User: The target is a NifB/NifX family molybdenum-iron cluster-binding protein from unclassified Theionarchaea.

Target sequence: MKIGIPATGETLEAVIDPRFGRCKFFVIVDTDTMEVRAVSNSGGKAGEGAGIQAAQTLANEDVQAVIGANFGPNAFMTLKYANIKVYNGEGTVLQVIEQFKKGELQEMKGSNVPKKAGQFTR

Starting antibody Fv, numbered sequentially along each chain: VH: EVQLVQSGAEVKKPGSSVKVSCKASGYTFISYGISWVRQAPGQGLEWMGEIAPYFDVAYYAQKFQGRVTITADESTSTAYMELSSLRSEDTAVYYCARVDDDDQSLEYWGQGTLVTVSS VL: NFMLTQPHSVSESPGKTVTISCTRSSGSIRSGYVQWYQQRPGSAPTTVIYRNSERPSGVPDRFSGSIDSSSNSASLTISGLKTEDEADYYCQSYDSNTFPIVFGGGTKLTVL

Predicted starting complex, target first:
Amino acid sequence: MKIGIPATGETLEAVIDPRFGRCKFFVIVDTDTMEVRAVSNSGGKAGEGAGIQAAQTLANEDVQAVIGANFGPNAFMTLKYANIKVYNGEGTVLQVIEQFKKGELQEMKGSNVPKKAGQFTR
Amino acid sequence: EVQLVQSGAEVKKPGSSVKVSCKASGYTFISYGISWVRQAPGQGLEWMGEIAPYFDVAYYAQKFQGRVTITADESTSTAYMELSSLRSEDTAVYYCARVDDDDQSLEYWGQGTLVTVSS
Amino acid sequence: NFMLTQPHSVSESPGKTVTISCTRSSGSIRSGYVQWYQQRPGSAPTTVIYRNSERPSGVPDRFSGSIDSSSNSASLTISGLKTEDEADYYCQSYDSNTFPIVFGGGTKLTVL
């Protein structure tokens, strides 16, 4: 399974970057082979729409899940539309991958179901 | 420069509705969420909901579900908040604010819109 | 689905230091960034701290923010108090699972 992790560096020893949209790198780990690569998040440097662009970068890498410390609703919605599961985690890339493989991380379910704009909630 | 300009003050009767506008400029409108926050006289800040214009979806605080409708018009870069079935306790200043997706900070605020509900 | 609790008021003399607490009722204070807003009468709030401890441009370095996992709280510290610091202060965070923004109840700072 390919897992994307927003990180401050390119390796398993890197710390998770709590800024999903503006992280420097995504570290991509295949949990079956433990192959590791890094993708630069240059789109996040632009500032506008960083959460959406970062999520699109991961979707283009065919990741199946993401582990990060914090996500905004735009990032979360983009990941969800790409069928990418979202988990909360903190520490190093290696630490969260080990926790994920042990089933120790919780999947984010998101907020209350978002409503089409202009719909009443009752 | 980023600006959020809201519609003017309103006086409403109980049971009616109010619709406040928030016109955004100085950035790409659909790239950011817009939150609505109110403040009753002498009271604290209360989050009402948020629109994500990129997806054309809104999130609501449970307290306001069923009475609040938040929309956006990309063609005019304007967000709207409509509150129905007004009561006297809805008398407040209503703010719009642009949301940073990474940290959920409200960096840019509108000037506020006073809505007074009285008989 | 959490609350942020602040003291209702604090007061201190000019030149002194004050700390305003913001305690999260459930879930970890580390689960979302904490912001601090200053609000003067008749004005919209302005950010003095974001992302737990960062200052926006133009905010003096006598304003500082921190979080403490053991007490599940955030703190705004204002040193070298000036009379212009007299305002209401709000902490704010969000729930990373449900995305609601949550404000603390606010703290009135009086500079005597």
């Amino acid at each position: 399974m390919k897992i994307g992790i927003p990180a401050t560096g390119e390796t398993l020893e890197a710390v998770i970057d709590p800024r999903f949209g503006r992280c420097k790198f995504f570290v991509i780990v295949d949990t079956d082979t433990m192959e590791v690569r890094a993708v630069s998040n240059s789109g996040g440097k632009a500032g506008e729409g960083a959460g959406i662009q970062a999520a699109q970068t991961l979707a283009n890498e065919d990741v199946q899940a993401v582990i990060g410390a914090n996500f905004g609703p735009n990032a979360f919605m983009t990941l969800k539309y790409a069928n990418i599961k979202v988990y909360n985690g903190e520490g190093t890339v290696l630490q969260v991958i080990e926790q994920f493989k042990k089933g120790e991380l919780q999947e984010m379910k998101g907020s209350n179901v978002p409503k089409k704009a202009g719909q009443f909630t009752r | 420069e980023v600006q959020l300009v809201q519609s003017g003050a309103e006086v409403k009767k109980p049971g009616s509705s109010v619709k406040v506008s928030c016109k955004a400029s100085g950035y790409t409108f659909i790239s950011y969420g817009i939150s609505w926050v109110r403040q009753a006289p002498g009271q604290g800040l209360e989050w009402m909901g948020e629109i994500a214009p990129y997806f054309d979806v809104a999130y609501y605080a449970q307290k306001f579900q069923g009475r609040v409708t938040i929309t956006a018009d990309e063609s005019t870069s304007t967000a709207y908040m409509e509150l129905s079935s007004l009561r006297s306790e809805d008398t407040a200043v209503y703010y719009c604010a642009r949301v940073d997706d990474d940290d959920q900070s409200l960096e840019y605020w509108g000037q506020g819109t006073l809505v007074t509900v009285s008989s | 689905n959490f609350m942020l609790t602040q003291p209702h008021s604090v007061s201190e003399s000019p030149g002194k230091t004050v700390t305003i607490s913001c305690t999260r009722s459930s879930g970890s204070i580390r689960s979302g960034y904490v912001q601090w807003y200053q609000q003067r009468p008749g004005s919209a709030p302005t950010t003095v701290i974001y992302r737990n401890s960062e200052r926006p441009s133009g905010v003096p370095d006598r304003f500082s923010g921190s979080i403490d996992s053991s007490s599940n709280s955030a703190s705004l510290t204002i040193s070298g108090l000036k009379t212009e610091d007299e305002a209401d202060y709000y902490c704010q965070s969000y729930d990373s699972n449900t995305f609601p923004i949550v404000f603390g109840g606010g703290t009135k700072l009086t500079v005597l």

Reply: All structures and binding effects discussed here are computer predictions, not measurements.

User: The first round is heavy D101H. Asp101 lies against target Gly72 and Asn74 and hydrogen-bonds to their backbones and that of Ala75. Is the substitution expected to increase affinity?

Reply: No; a large decrease is expected. Histidine keeps only the backbone bond to Gly72, and neighboring heavy Asp102 loses some contacts. A small carboxylate probably suits these backbone amides better than a bulky ring.

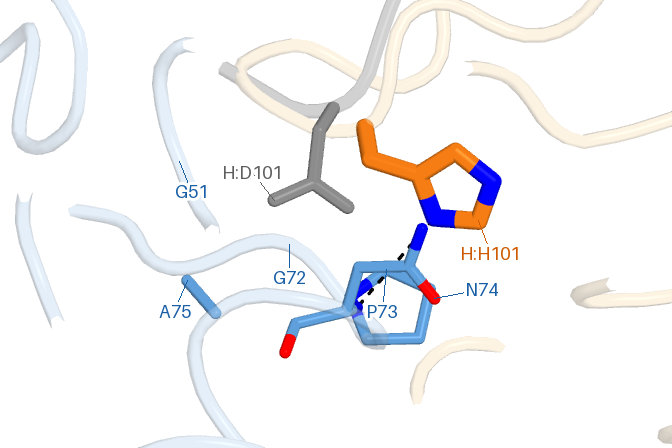
Heavy D101H, with the old side chain gray, the new one orange, and target Gly51 and Gly72 through Ala75 blue. The close-ups each come from a single predicted structure, whose polar contacts are dashed; the discussion ignores those that don't recur across predictions.

User: Heavy Ile51 grazes target Ala117, and light Arg30 forms a salt bridge with target Glu90. Would ordering heavy I51L with light R30L give me a better binder?

Reply: No, an equivalent one is predicted, so neither is kept. Leu51 still grazes Ala117, while Leu30 makes no lasting contact, suggesting that the salt bridge is dispensable.

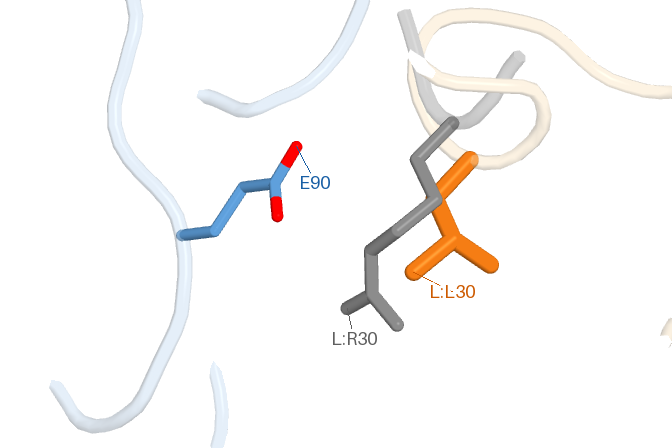
Light R30L with target Glu90.

User: Heavy Tyr27 just brushes target Glu48. Does heavy Y27Q, with light R30I replacing that same bridging arginine, disrupt association?

Reply: Yes, modelled association is disrupted. Gln27 still brushes Glu48 and Ile30 has no stable partner, while heavy Thr28 loses a hydrogen bond to Glu48 and heavy Ser31 stops resting against it. Tyr27 may support this loop, though the two substitutions are not separated.

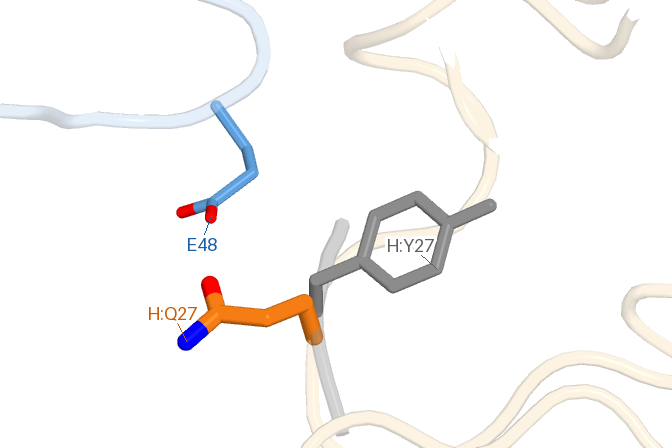
Heavy Y27Q near target Glu48, with the old binder overlaid on the new pose.

User: Heavy Asp102 nestles against target Arg19 and Gly21, bonds to the backbones of Gly21 and Arg22, and salt-bridges Arg22. Is heavy D102Y expected to increase affinity?

Reply: No; a large decrease is expected. The variant cannot be placed reliably, so its contacts are unknown. A large neutral ring probably cannot replace a compact acid in this positively charged loop.

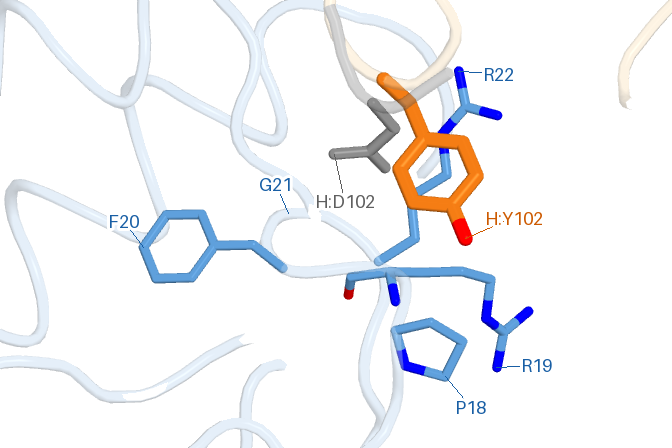
Heavy D102Y with target Pro18 through Arg22.

User: Light Ser96 only skims target Asn88 and Met108. Would ordering light S96R give me a better binder?

Reply: Yes, a better binder is predicted, and it replaces the starting sequence as the working design. Arg96 hydrogen-bonds to the backbone of target Ala69, plausibly thanks to its longer reach. Elsewhere, heavy Tyr54 gains contacts with target Phe120 and Arg122, while heavy Asp56 and Val57 release target Ala117 and Lys115, respectively.

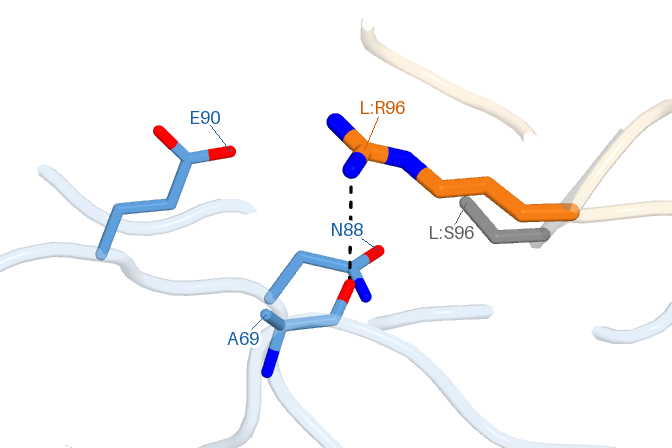
Light S96R with target Ala69, Asn88 and Glu90.

User: The next round pairs heavy Y27F and T28S. Tyr27 brushes target Glu48, and Thr28 hydrogen-bonds to it through both backbone and side chain. Does the pair disrupt association?

Reply: Yes, association is predicted to weaken, so the pair is dropped. Neither new residue holds the target, the pose shifts, and heavy Tyr54 loses target Phe120 and Arg122. Even conservative changes seem able to unsettle this loop, though either could be responsible.

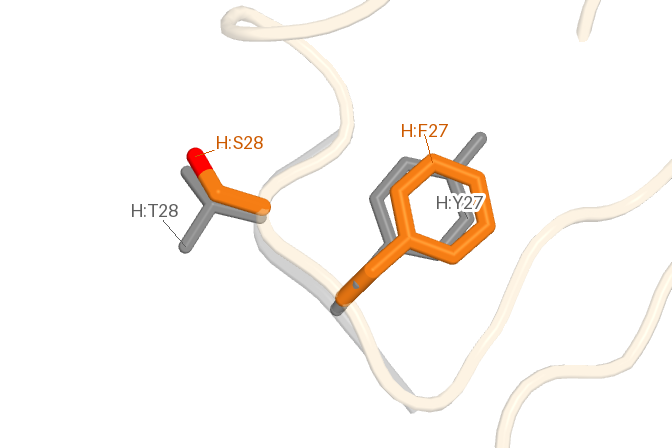
Heavy T28S and Y27F, with the old binder overlaid on the new pose.

User: Heavy Gln104 makes glancing contact with target Gly72 and Pro73. Is heavy Q104R expected to increase affinity?

Reply: Yes, an increase is expected, and Q104R joins the working design. Arg104 rests against Pro73, and a close approach between light Arg51 and target Arg22 disappears. Better packing and less charge repulsion may both contribute.

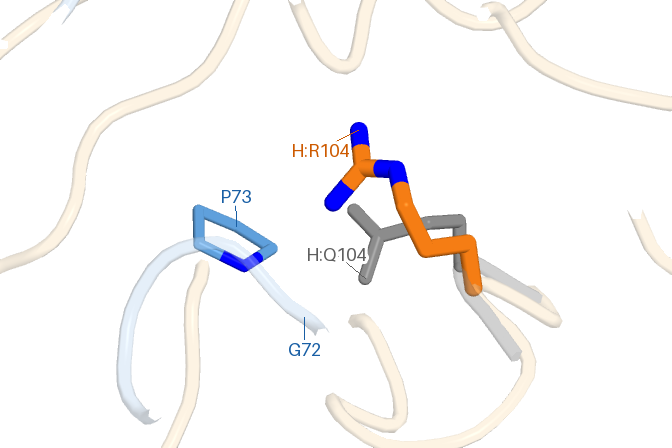
Heavy Q104R with target Gly72 and Pro73.

User: Heavy Tyr59 leans on target Pro73, and heavy Asp101 grips target Gly72, Asn74 and Ala75. Would ordering heavy Y59H with D101W give me a better binder?

Reply: No, a far worse binder is predicted, and both are discarded. No reliable binding geometry emerges. The earlier histidine result makes losing Asp101 a likely cause, but Y59H may contribute.

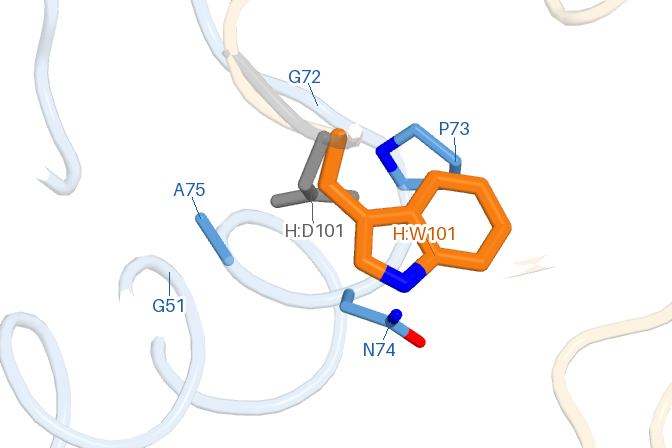
Heavy D101W overlaid on the earlier design's pose, with target Gly51 and Gly72 through Ala75.

User: Heavy Val57 sits against target Met77 and Pro114. Does heavy V57I disrupt association?

Reply: No, modelled association is essentially unaffected, and valine stays. Ile57 keeps Pro114 but loses Met77, while heavy Asp56 and Ala58 gain backbone bonds to target Ala117 and Lys115. These changes may offset each other.

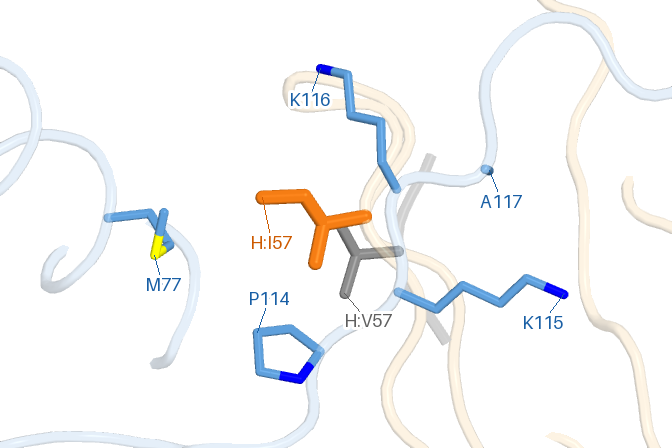
Heavy V57I with target Met77 and Pro114 through Ala117.

User: Heavy Ser31 rests on target Glu48. Is heavy S31L expected to increase affinity?

Reply: No; no real change is expected, so serine stays. Leu31 touches target Glu48 and Gly49, and its backbone bonds to Asn74. However, heavy Tyr54 loses its hydrogen bond to target Gln56, perhaps cancelling the gain.

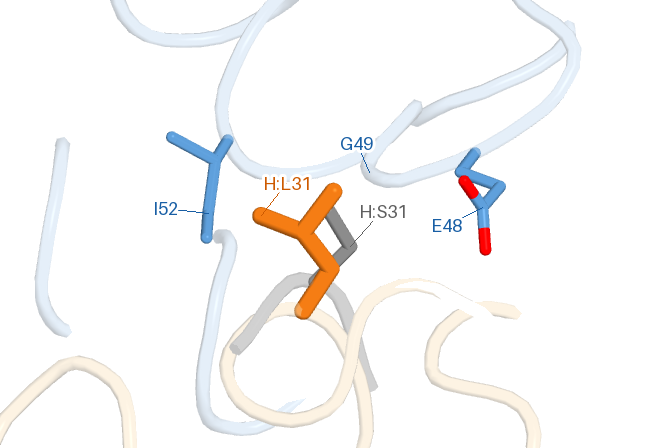
Heavy S31L with target Glu48, Gly49 and Ile52.

User: In the working design, light Arg96 lies along target Asn88. Would ordering light R96K give me a better binder?

Reply: No, an equivalent binder is predicted, and arginine remains. Lysine bonds to the backbone of target Ala69, as arginine does when first introduced. Either long, positive side chain appears to serve.

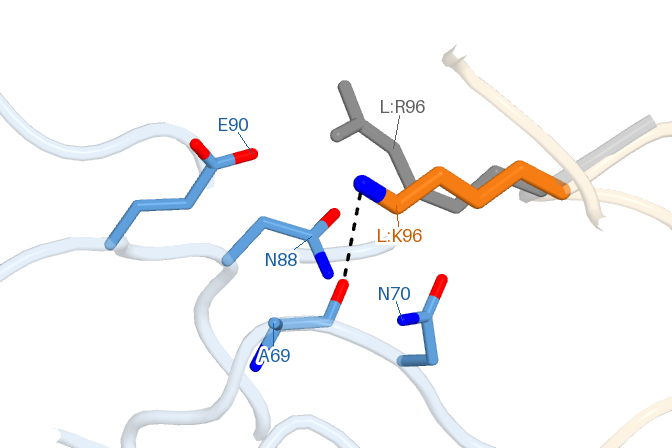
Light R96K with target Ala69, Asn70, Asn88 and Glu90.

User: Heavy Tyr32 presses against target Glu48, and heavy Asp56 salt-bridges target Lys116. Does heavy Y32F with D56E disrupt association?

Reply: Yes, disruption is predicted, so neither is kept. Glu56 retains the bridge and adds a backbone bond to target Ala117, but Phe32 scarcely reaches Glu48. A looser hold there is a plausible cause, although this round cannot isolate it.

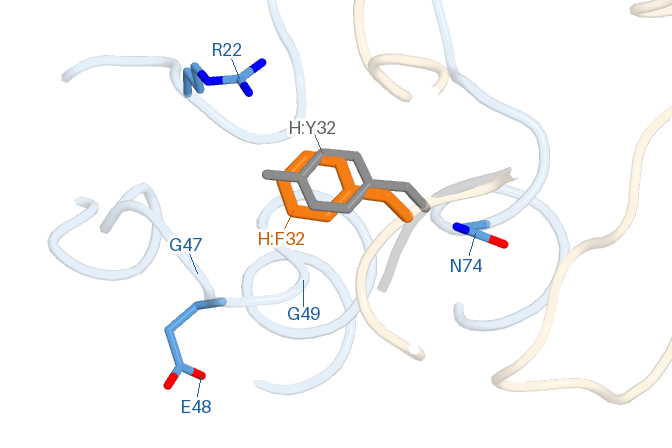
Heavy Y32F with target Arg22, Gly47, Glu48, Gly49 and Asn74.

User: Heavy Ala52 hardly reaches target Asn74 and Met77, and light Pro100 grazes target Asn112. Is heavy A52L with light P100N expected to increase affinity?

Reply: Yes, an increase is expected, and both enter the working design. Leu52 settles against target Pro73, and Asn100 hydrogen-bonds to Asn112. The heavy Tyr60 backbone also bonds to Asn112, and heavy Asp101 adds a bond to Asn74. Nonpolar filling and polar pairing may both help, but their shares are unknown.

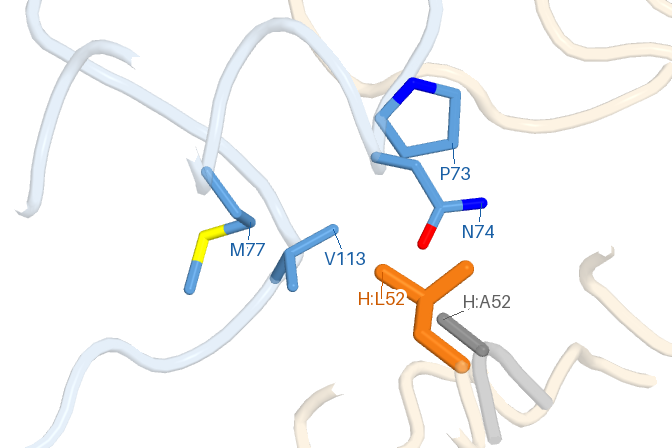
Heavy A52L with target Pro73, Asn74, Met77 and Val113.

User: Heavy Val57 now contacts only target Pro114. Would ordering heavy V57I in this background give me a better binder?

Reply: No, the prediction is again an equivalent binder, so valine stays. Isoleucine makes the same contact, and its extra carbon apparently adds nothing useful.

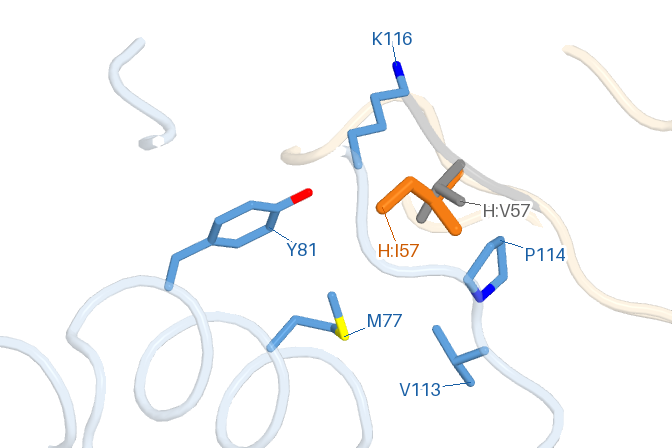
Heavy V57I with target Met77, Tyr81, Val113, Pro114 and Lys116.

User: Neither heavy Asp103 nor light Ser53 consistently touches the target. Does heavy D103P with light S53T disrupt association?

Reply: No, computed association is about the same, and the working design stands. Neither new residue engages the target, though light Tyr33 gains a hydrogen bond to target Asn70. Heavy Asp100 loses its bridge to target Arg22, heavy Asp101 its backbone bond to target Gly72, and heavy Asp102 its contact with target Arg19. The contacts do not explain why this costs so little.

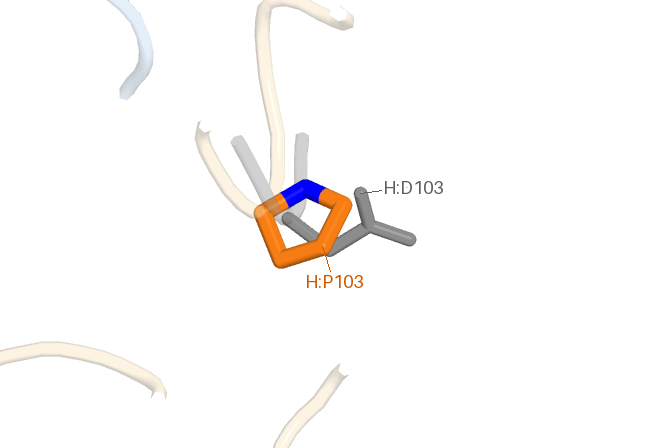
Close-up of heavy D103P.

User: Which design comes out best overall?

Reply: The one carrying heavy A52L and Q104R with light S96R and P100N. It is predicted to bind far better than the start, with a confidently modelled interface.

Final sequence: VH: EVQLVQSGAEVKKPGSSVKVSCKASGYTFISYGISWVRQAPGQGLEWMGEILPYFDVAYYAQKFQGRVTITADESTSTAYMELSSLRSEDTAVYYCARVDDDDRSLEYWGQGTLVTVSS VL: NFMLTQPHSVSESPGKTVTISCTRSSGSIRSGYVQWYQQRPGSAPTTVIYRNSERPSGVPDRFSGSIDSSSNSASLTISGLKTEDEADYYCQSYDRNTFNIVFGGGTKLTVL

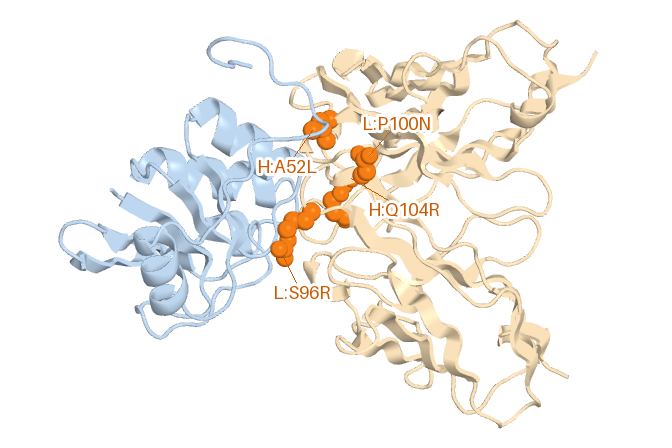
The final complex, with the target pale blue, the binder pale orange and side chains that differ from the start as orange spheres.

User: What does this target want from a binder?

Reply: The predictions favor small acids in the third heavy-chain binding loop: Asp101 against the target backbone at Asn74 and Ala75, and Asp102 against target Arg19, Gly21 and Arg22. Every variant with a ring at either position fares far worse.

Around that core, they favor a long, positive side chain at light 96, reaching target Ala69, and arginine at heavy 104, against target Pro73. Nonpolar heavy Leu52 and polar light Asn100 are favored as a pair, meeting target Pro73 and Asn112. Aromatic heavy Tyr54 and Phe55 and light Phe99 cover target residues including Ile52, Phe76, Met77 and Tyr81, although no round tests them.

The predictions also favor leaving heavy Tyr27, Thr28 and Tyr32 intact near target Glu48, since every paired substitution involving them does worse. Extra bulk at heavy 31 or 57 brings no expected gain. Above all, they favor keeping bulky rings out of heavy positions 101 and 102.